The target is an endonuclease of the Uma2 family (restriction endonuclease fold) from Chitinophagaceae: MSVLMKKPETLVDVYRLLPEGTPIQVINNQFYMSPSPAFAHFSIAKTIFLQLNEVVTANNLGEAIYAPVDVYLGDKNAVQPDVFFISNANKHFIENDGVYGAPDIIVEILSPSNKNTDLIKKKAIYEQFGVQEYFIVEPADKSVLSYYLKDGKYAEPKKQKAKLTSKLLRKTFSF

The starting design is a 70-residue minibinder: MTTILRVPLRQAFRALAELTQKGFEFVALERDEDGLLHIHLESPEGKRVIVLFDEDTDLDTAEAEIIIIN

In silico complex, binder last:
């Protein structure tokens, strides 16, 4: 005999019922498999995180966070950014089971199986929800696309190689 | 016609993602007395798919059932 559960209104509601560690993200109310990153992905993420965390901690600016932590953006998106920063002004987004609101800085490091999702779909939701700085890193050649939010929109990205510059933190991170 | 597939749990999650991208909607969620989670999906044409698995299991070794009802 089965117990009928409350009907989920969104796929985020379903995602929350899946086993811990399930490699799924929710983007605009659709499921996407989370990729299994290669060593180069982890190495770059680690290097960026350590520099970010040093600056944030030394200046008491907020929280630097490293995947996997769930970030919920509205009721139709649940993502796990590779590296992100939440300012003191937004620390109330941080809960025990995840982050409920837009981080101030997101860094996504591409994988072969998920490039269109990271470039096109995530850019749109990060812009919509007010992520101030969004960096896309290609591990193969270390190229970086840097999006800065201005008047609610991302303009043409800044292009860098083997580094990314945060205007918010006034710091350049090399990798 | 009813088709029952047993697949690795990770493959079942890939199937869930593909079904939702093909327009299947979640129509019911049930937990049976054995602790298995039953996820019911339905296509716009009325095709029903049920994915069931033990939510308290090892993601790397567990299997799920995919039940397809035409």
């Amino acid at each position: 005999m089965s117990v009928l559960m409350k009907k989920p209104e969104t796929l985020v509601d379903v995602y929350r019922l899946l086993p811990e560690g399930t490699p799924i993200q929710v983007i605009n109310n659709q499921f996407y498999m989370s990729p299994s990153p290669a060593f180069a992905h982890f190495s770059i993420a680690k290097t960026i995180f350590l520099q970010l965390n040093e600056v944030v901690t030394a200046n008491n600016l907020g929280e630097a966070i490293y995947a996997p932590v769930d970030v919920y953006l509205g009721d139709k998106n649940a993502v796990q950014p590779d590296v992100f920063f939440i300012s003191n002004a937004n620390k109330h987004f941080i809960e025990n089971d995840g982050v409920y609101g837009a981080p101030d800085i997101i860094v996504e490091i591409l994988s072969p199986s998920n490039k269109n999702t990271d470039l096109i779909k995530k850019k749109a939701i990060y812009e919509q929800f007010g992520v101030q700085e969004y960096f896309i890193v290609e591990p193969a050649d270390k190229s970086v696309l840097s999006y800065y939010l201005k008047d609610g929109k991302y303009a043409e990205p800044k292009k860098q190689k083997a580094k990314l510059t945060s205007k918010l933190l006034r710091k350049t991170f090399s990798f | 016609m009813t088709t029952i597939l047993r697949v690795p749990l990770r493959q079942a999650f890939r199937a869930l993602a593909e079904l939702t991208q093909k327009g299947f909607e979640f129509v019911a969620l049930e937990r049976d007395e054995d602790g298995l989670l039953h996820i019911h999906l339905e296509s716009p044409e009325g095709k029903r798919v049920i994915v069931l698995f033990d939510e308290d299991t090892d993601l790397d070794t567990a299997e799920a059932e995919i039940i397809i009802i035409n």

The site spans the target's N-terminal segment (M1 to P8), a helix bearing L11, V14 and L17, the following loop (L18 to P23), and strands carrying I24 and Q30 to M33. The binder pairs its second strand with the N-terminal segment and lays its helix across the mostly nonpolar surface nearby. All structures and binding effects here are computed estimates, unconfirmed by experiment. Each mutant is made from and compared with the parent sequence, the best design up to that point.

## T20→K and E33→D

The binder's helix residue T20 rests against target L11, while its loop residue E33 contacts target M1 and hydrogen bonds to that residue's backbone. Carrying T20→K and E33→D, the binder is predicted to be far weaker than the parent sequence, which is kept. No reliable complex emerges. A charge beside leucine may be costly, but the shortened acid could also contribute.

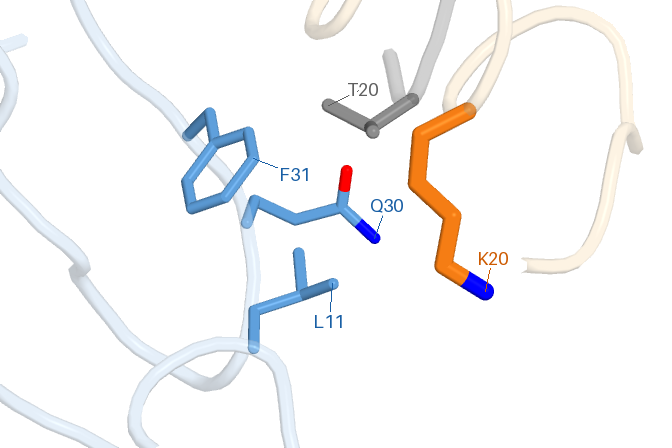
T20→K near target L11, Q30 and F31, with the old side chain gray, the new one orange and target residues blue. Here and below, any dashes link polar atoms that lie close in one sampled model; the text counts only contacts that most of the models share.

## T20→Y

A single replacement puts an aromatic ring where the binder's threonine meets target L11. The T20→Y mutant is expected to bind worse and is set aside. Its placement is uncertain, though tyrosine may simply be too large for this position.

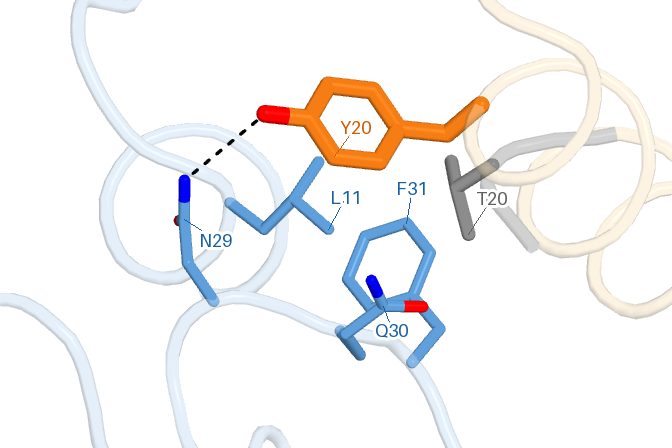
T20→Y beside target L11, N29, Q30 and F31.

## L29→E and I39→E

On the binder's second strand, L29 pairs with the backbone of target M5 and nestles among M5, P8 and L17; on the third, I39 grazes target L18. L29→E and I39→E, when placed in the parent sequence, shift predicted binding very unfavorably and are dropped. The mutant cannot be positioned reliably. Burying carboxylates against nonpolar residues is a plausible penalty, although the two effects cannot be separated.

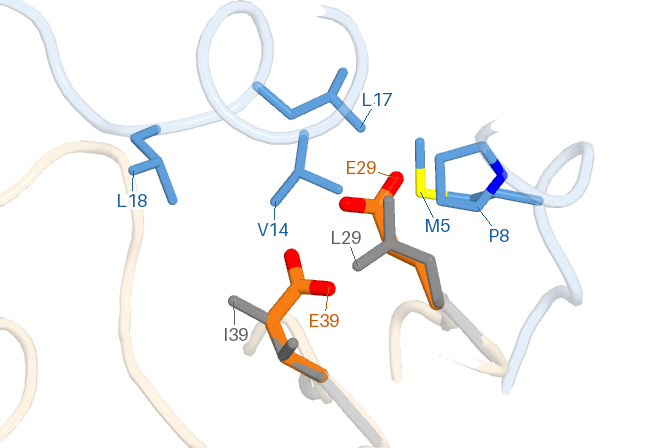
L29→E and I39→E laid onto the parent's pose, with target M5, P8, V14, L17 and L18.

## F13→N and D32→Y

The binder's helix sets F13 against target L18, P19, T22 and I24, while its strand residue D32 only brushes target M1 and S2. With F13→N and D32→Y, the binder is computed to be much weaker, so the parent sequence stays. No dependable arrangement is found, and either the lost ring or the added one could be responsible.

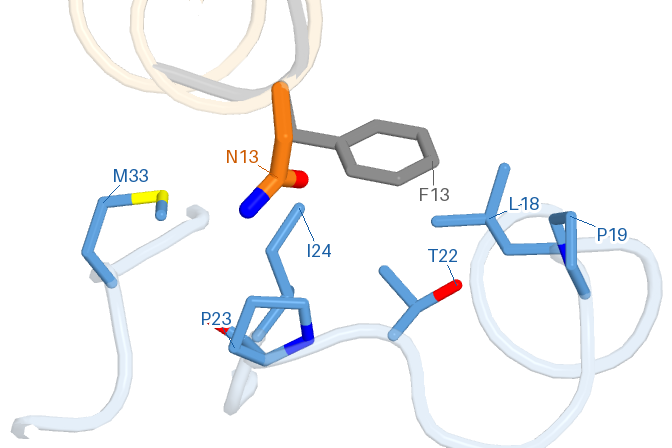
F13→N laid onto the parent's pose, among target L18, P19, T22, P23, I24 and M33.

## F13→N and L29→V

The same helix replacement now accompanies a shortening of binder L29, the neighbor of target M5, P8 and L17. The F13→N, L29→V mutant is predicted to bind worse and is not retained. Its binding mode is again unresolved. Shrinking both side chains at once may leave too little nonpolar contact.

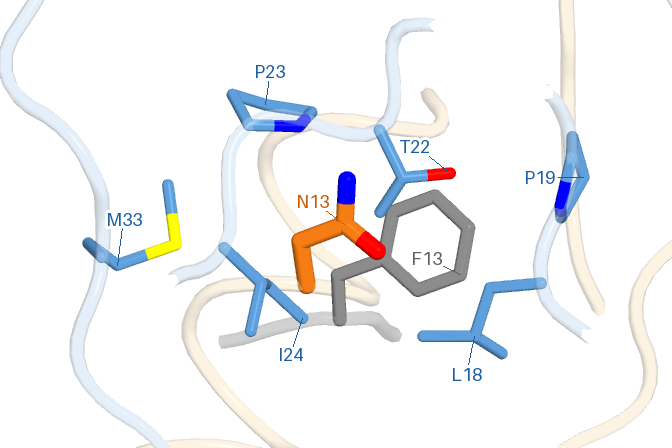
F13→N with target L18, P19, T22, P23, I24 and M33.

## F13→L and Q21→E

Binder F13 faces the target's loop and I24; two helical turns along, Q21 lies against target Y32 and hydrogen bonds to the F31 backbone. Introducing F13→L and Q21→E leaves modelled binding about where it was, and the parent sequence stands.

L13 keeps target L18 and T22, whereas E21 merely skims Q30. Binder A17 gains target M33, and binder T20 loses target L11. Leucine apparently preserves enough nonpolar contact, and the glutamine's hydrogen bond seems dispensable here.

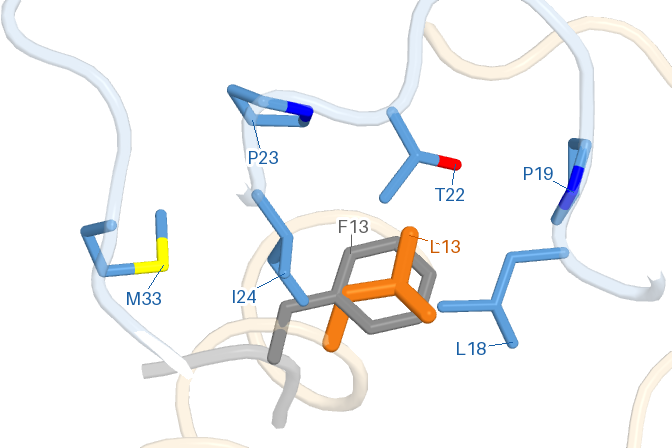
F13→L among target L18, P19, T22, P23, I24 and M33.

## Q21→Y and E55→M

These replacements alter binder Q21, the partner of target F31 and Y32, and binder E55, a loop residue at the fringe of target L17 and P19. Carrying both, the binder is expected to be little different from the parent sequence, which remains. Y21 scarcely reaches target Q30, M55 stays peripheral, and binder R31 loses target M5. Neither new side chain seems buried enough to profit from its hydrophobicity.

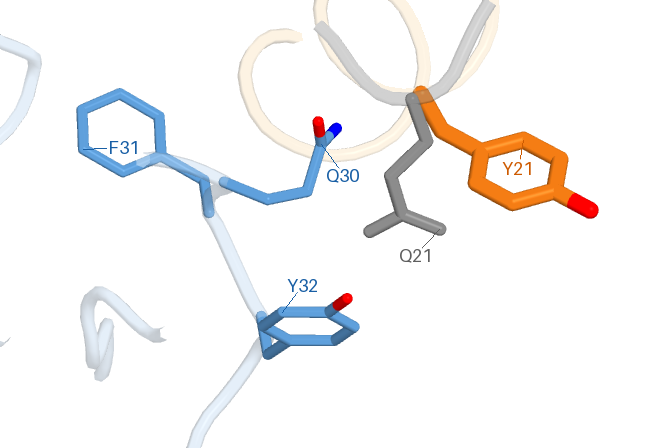
Q21→Y beside target Q30, F31 and Y32.

## F53→N and D54→P

In a binder loop, F53 leans on target L18 and P19, while D54 has no lasting target contact. The F53→N, D54→P mutant is predicted to bind better and becomes the parent sequence.

N53 only grazes target P19, and P54 lightly meets L17, P19 and E20. Binder L52 now settles on target P19, binder L59 gains P23 while losing G21, and binder R31 loses M5. Proline restricts the backbone and may hold the loop so that the flanking leucines fit better, but neither replacement is tested alone.

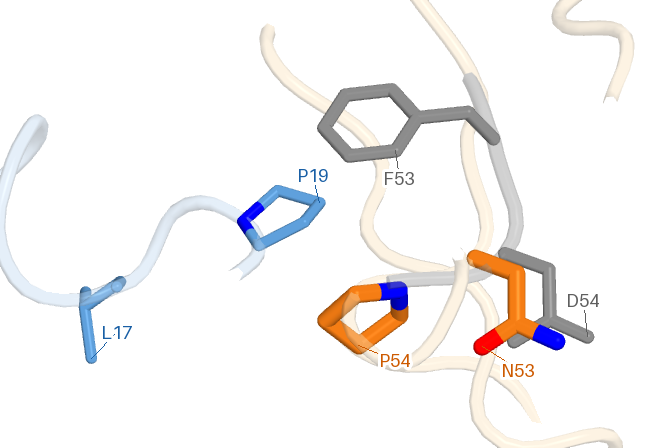
F53→N and D54→P near target L17 and P19, with the old binder laid onto the new pose.

## N53→T and L59→S

Binder N53 sits at the edge of target P19, and binder L59 covers target P23. Placed in the parent sequence, N53→T and L59→S shift computed binding unfavorably and are discarded.

T53 remains marginal, and S59 makes no stable contact. Binder F13 and L52 lose target P19, although binder R10 gains P23, M33 and a hydrogen bond to the S34 backbone. A small polar serine probably cannot stand in for leucine, though threonine may share the cost.

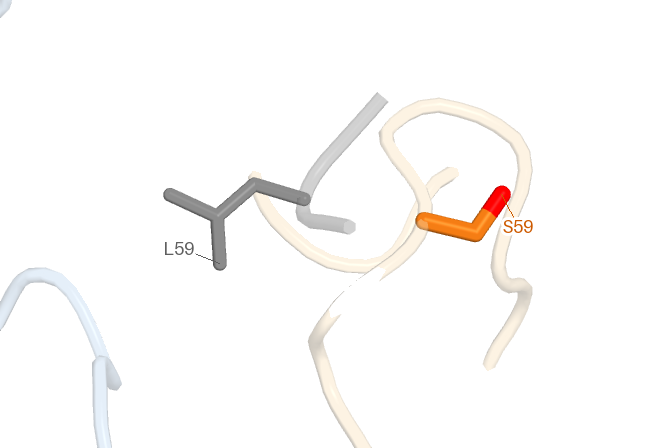
L59→S, with the old binder laid onto the new pose and no target residue near enough to draw.

## R31→W and L59→Y

The binder's strand residue R31 pairs with target V3, backbone to backbone, while its L59 contacts target P23. Carrying R31→W and L59→Y, the binder is predicted to be weaker than the parent sequence, which is retained. It docks differently: W31 lies on target K7 and P8, and Y59 meets P19 and hydrogen bonds to the L17 backbone. Disrupted strand pairing may explain the decline.

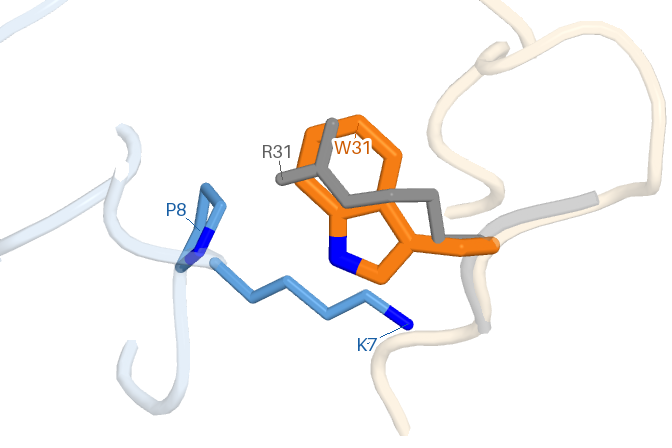
R31→W near target K7 and P8, with the old binder laid onto the new pose.

## E30→R and L59→Y

The tyrosine replacement beside target P23 is now combined with a charge reversal at binder E30, a strand residue touching target S2 and L4. The E30→R, L59→Y mutant is modelled to bind about as well as the parent sequence and is not adopted.

R30 keeps the same neighbors. Y59 contacts target G21 and P23 and hydrogen bonds to the backbone of E20, G21 and T22, while binder L37 gains target L17. Tolerance of tyrosine here points toward R31→W as the previous mutant's liability.

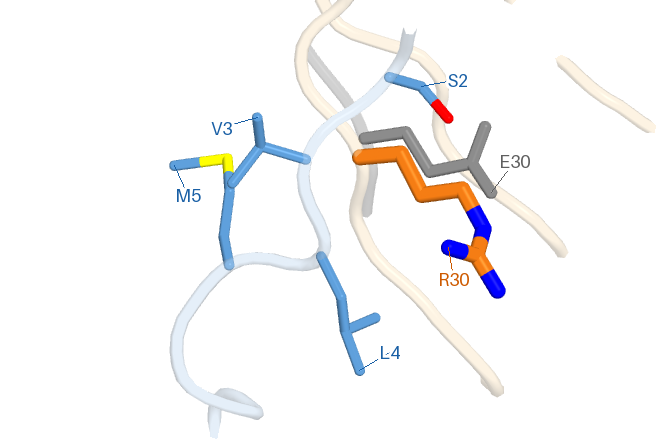
E30→R alongside target S2, V3, L4 and M5.

## F26→V

On the binder's second strand, F26 presses against target P8 and V14. F26→V, introduced alone, shifts predicted binding very favorably, giving a new parent sequence. V26 keeps both partners and also reaches target L11. Valine is compact, branched and well suited to strands, so it may seat against the target helix more comfortably than the ring.

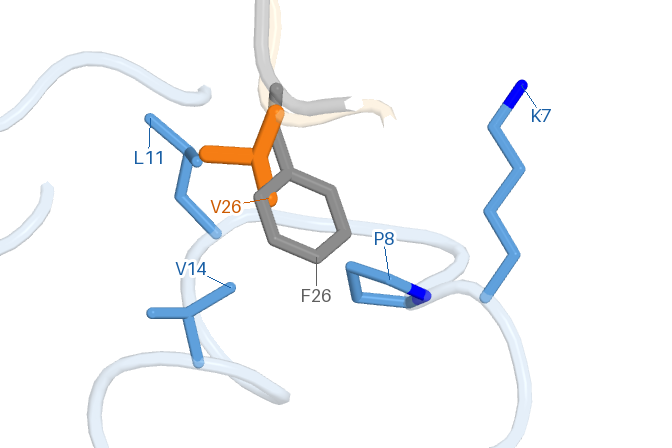
F26→V with target K7, P8, L11 and V14.

## F13→N and A17→V

In the current binder helix, F13 touches target L18, P19, T22, P23 and I24, and A17 touches target F31 and Y32. With F13→N and A17→V, the binder is expected to be stronger, and both replacements enter the parent sequence.

N13 retains only target I24, but V17 spans I24, F31, Y32 and M33. Binder L16 gains target L18. Binder T20 trades target L11 and a hydrogen bond to the F31 backbone for a hydrogen bond to Q30, and binder Q21 moves from Y32 to Q30. Since both earlier F13→N mutants fare worse, valine's fuller packing plausibly drives the gain, although no mutant isolates it.

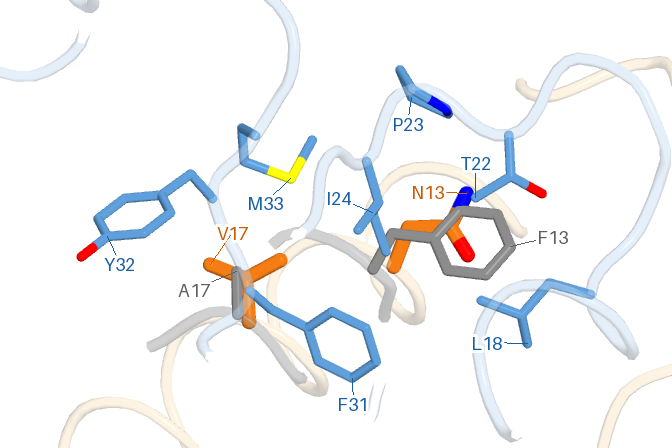
F13→N and A17→V among target L18, T22, P23, I24, F31, Y32 and M33.

## E30→F

Binder E30, now hydrogen bonded to target S2, gives way to phenylalanine. The E30→F mutant is computed to bind about equally well, leaving the parent sequence unchanged. F30 lies along target V3, L4 and M5, and binder L29 gains target L17. The added packing may merely offset the lost polar contact.

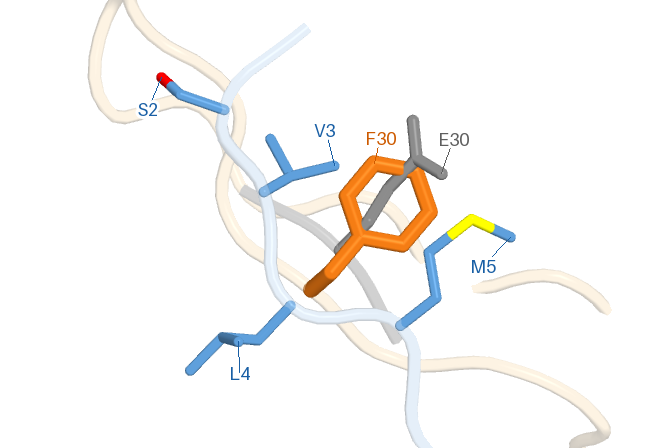
E30→F alongside target S2, V3, L4 and M5.

## V27→E

V27, on the binder's second strand, makes only glancing contact with target K7. Placing V27→E in the parent sequence leaves predicted binding roughly unchanged, and it is not carried forward.

E27 rests on target K7, forming a salt bridge and a backbone hydrogen bond, but binder E25 gives up its own contact and salt bridge there. Binder L29 gains target L17 and backbone pairing with L4, and binder N13 switches from I24 to P23. The lysine seems to exchange one acidic partner for another with little net benefit.

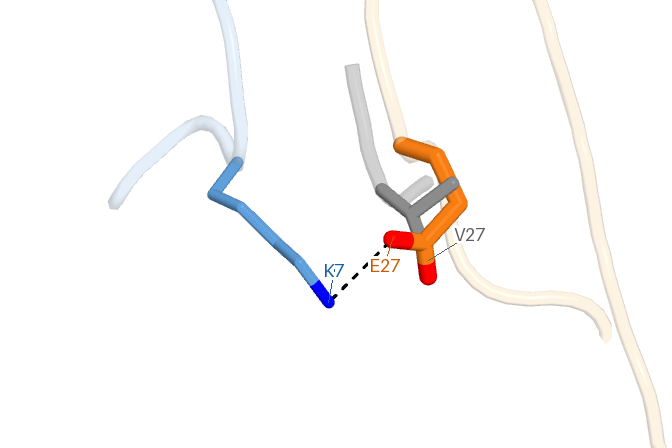
V27→E beside target K7.

## What the predictions favor

The best design carries F13→N, A17→V, F26→V, F53→N and D54→P: MTTILRVPLRQANRALVELTQKGFEVVALERDEDGLLHIHLESPEGKRVIVLNPEDTDLDTAEAEIIIIN

Its interface is modelled with confidence, and it is predicted to bind far better than the starting design.

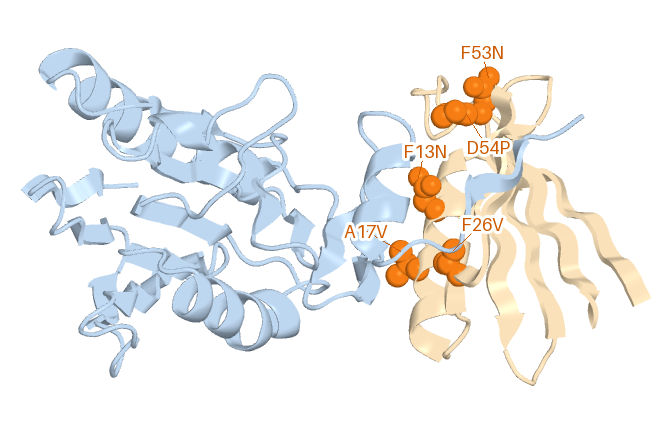
The final complex, with the target pale blue, the binder pale orange and side chains that differ from the start as orange spheres.

The predictions favor a binder that pairs its backbone at 29, 31 and 33 with target M5, V3 and M1, supported by nonpolar side chains of moderate size. The clearest preference is for valine over phenylalanine at binder position 26, facing target P8 and V14 alongside binder L29. On the binder helix, L16 and V17 cover the surface around target F31, threonine suits position 20 better than tyrosine, and position 13 needs no ring when V17 is present. The preferred binder loop combines N53 and P54, with leucines at 52 and 59 against target P19 and P23.

Binder positions 21, 27 and 30 tolerate the alternatives tried without predicted gain. Tyrosine at 20 is disfavored. So, on the less direct evidence of paired replacements, are lysine at 20, acids at 29 and 39, tryptophan at 31 and serine at 59.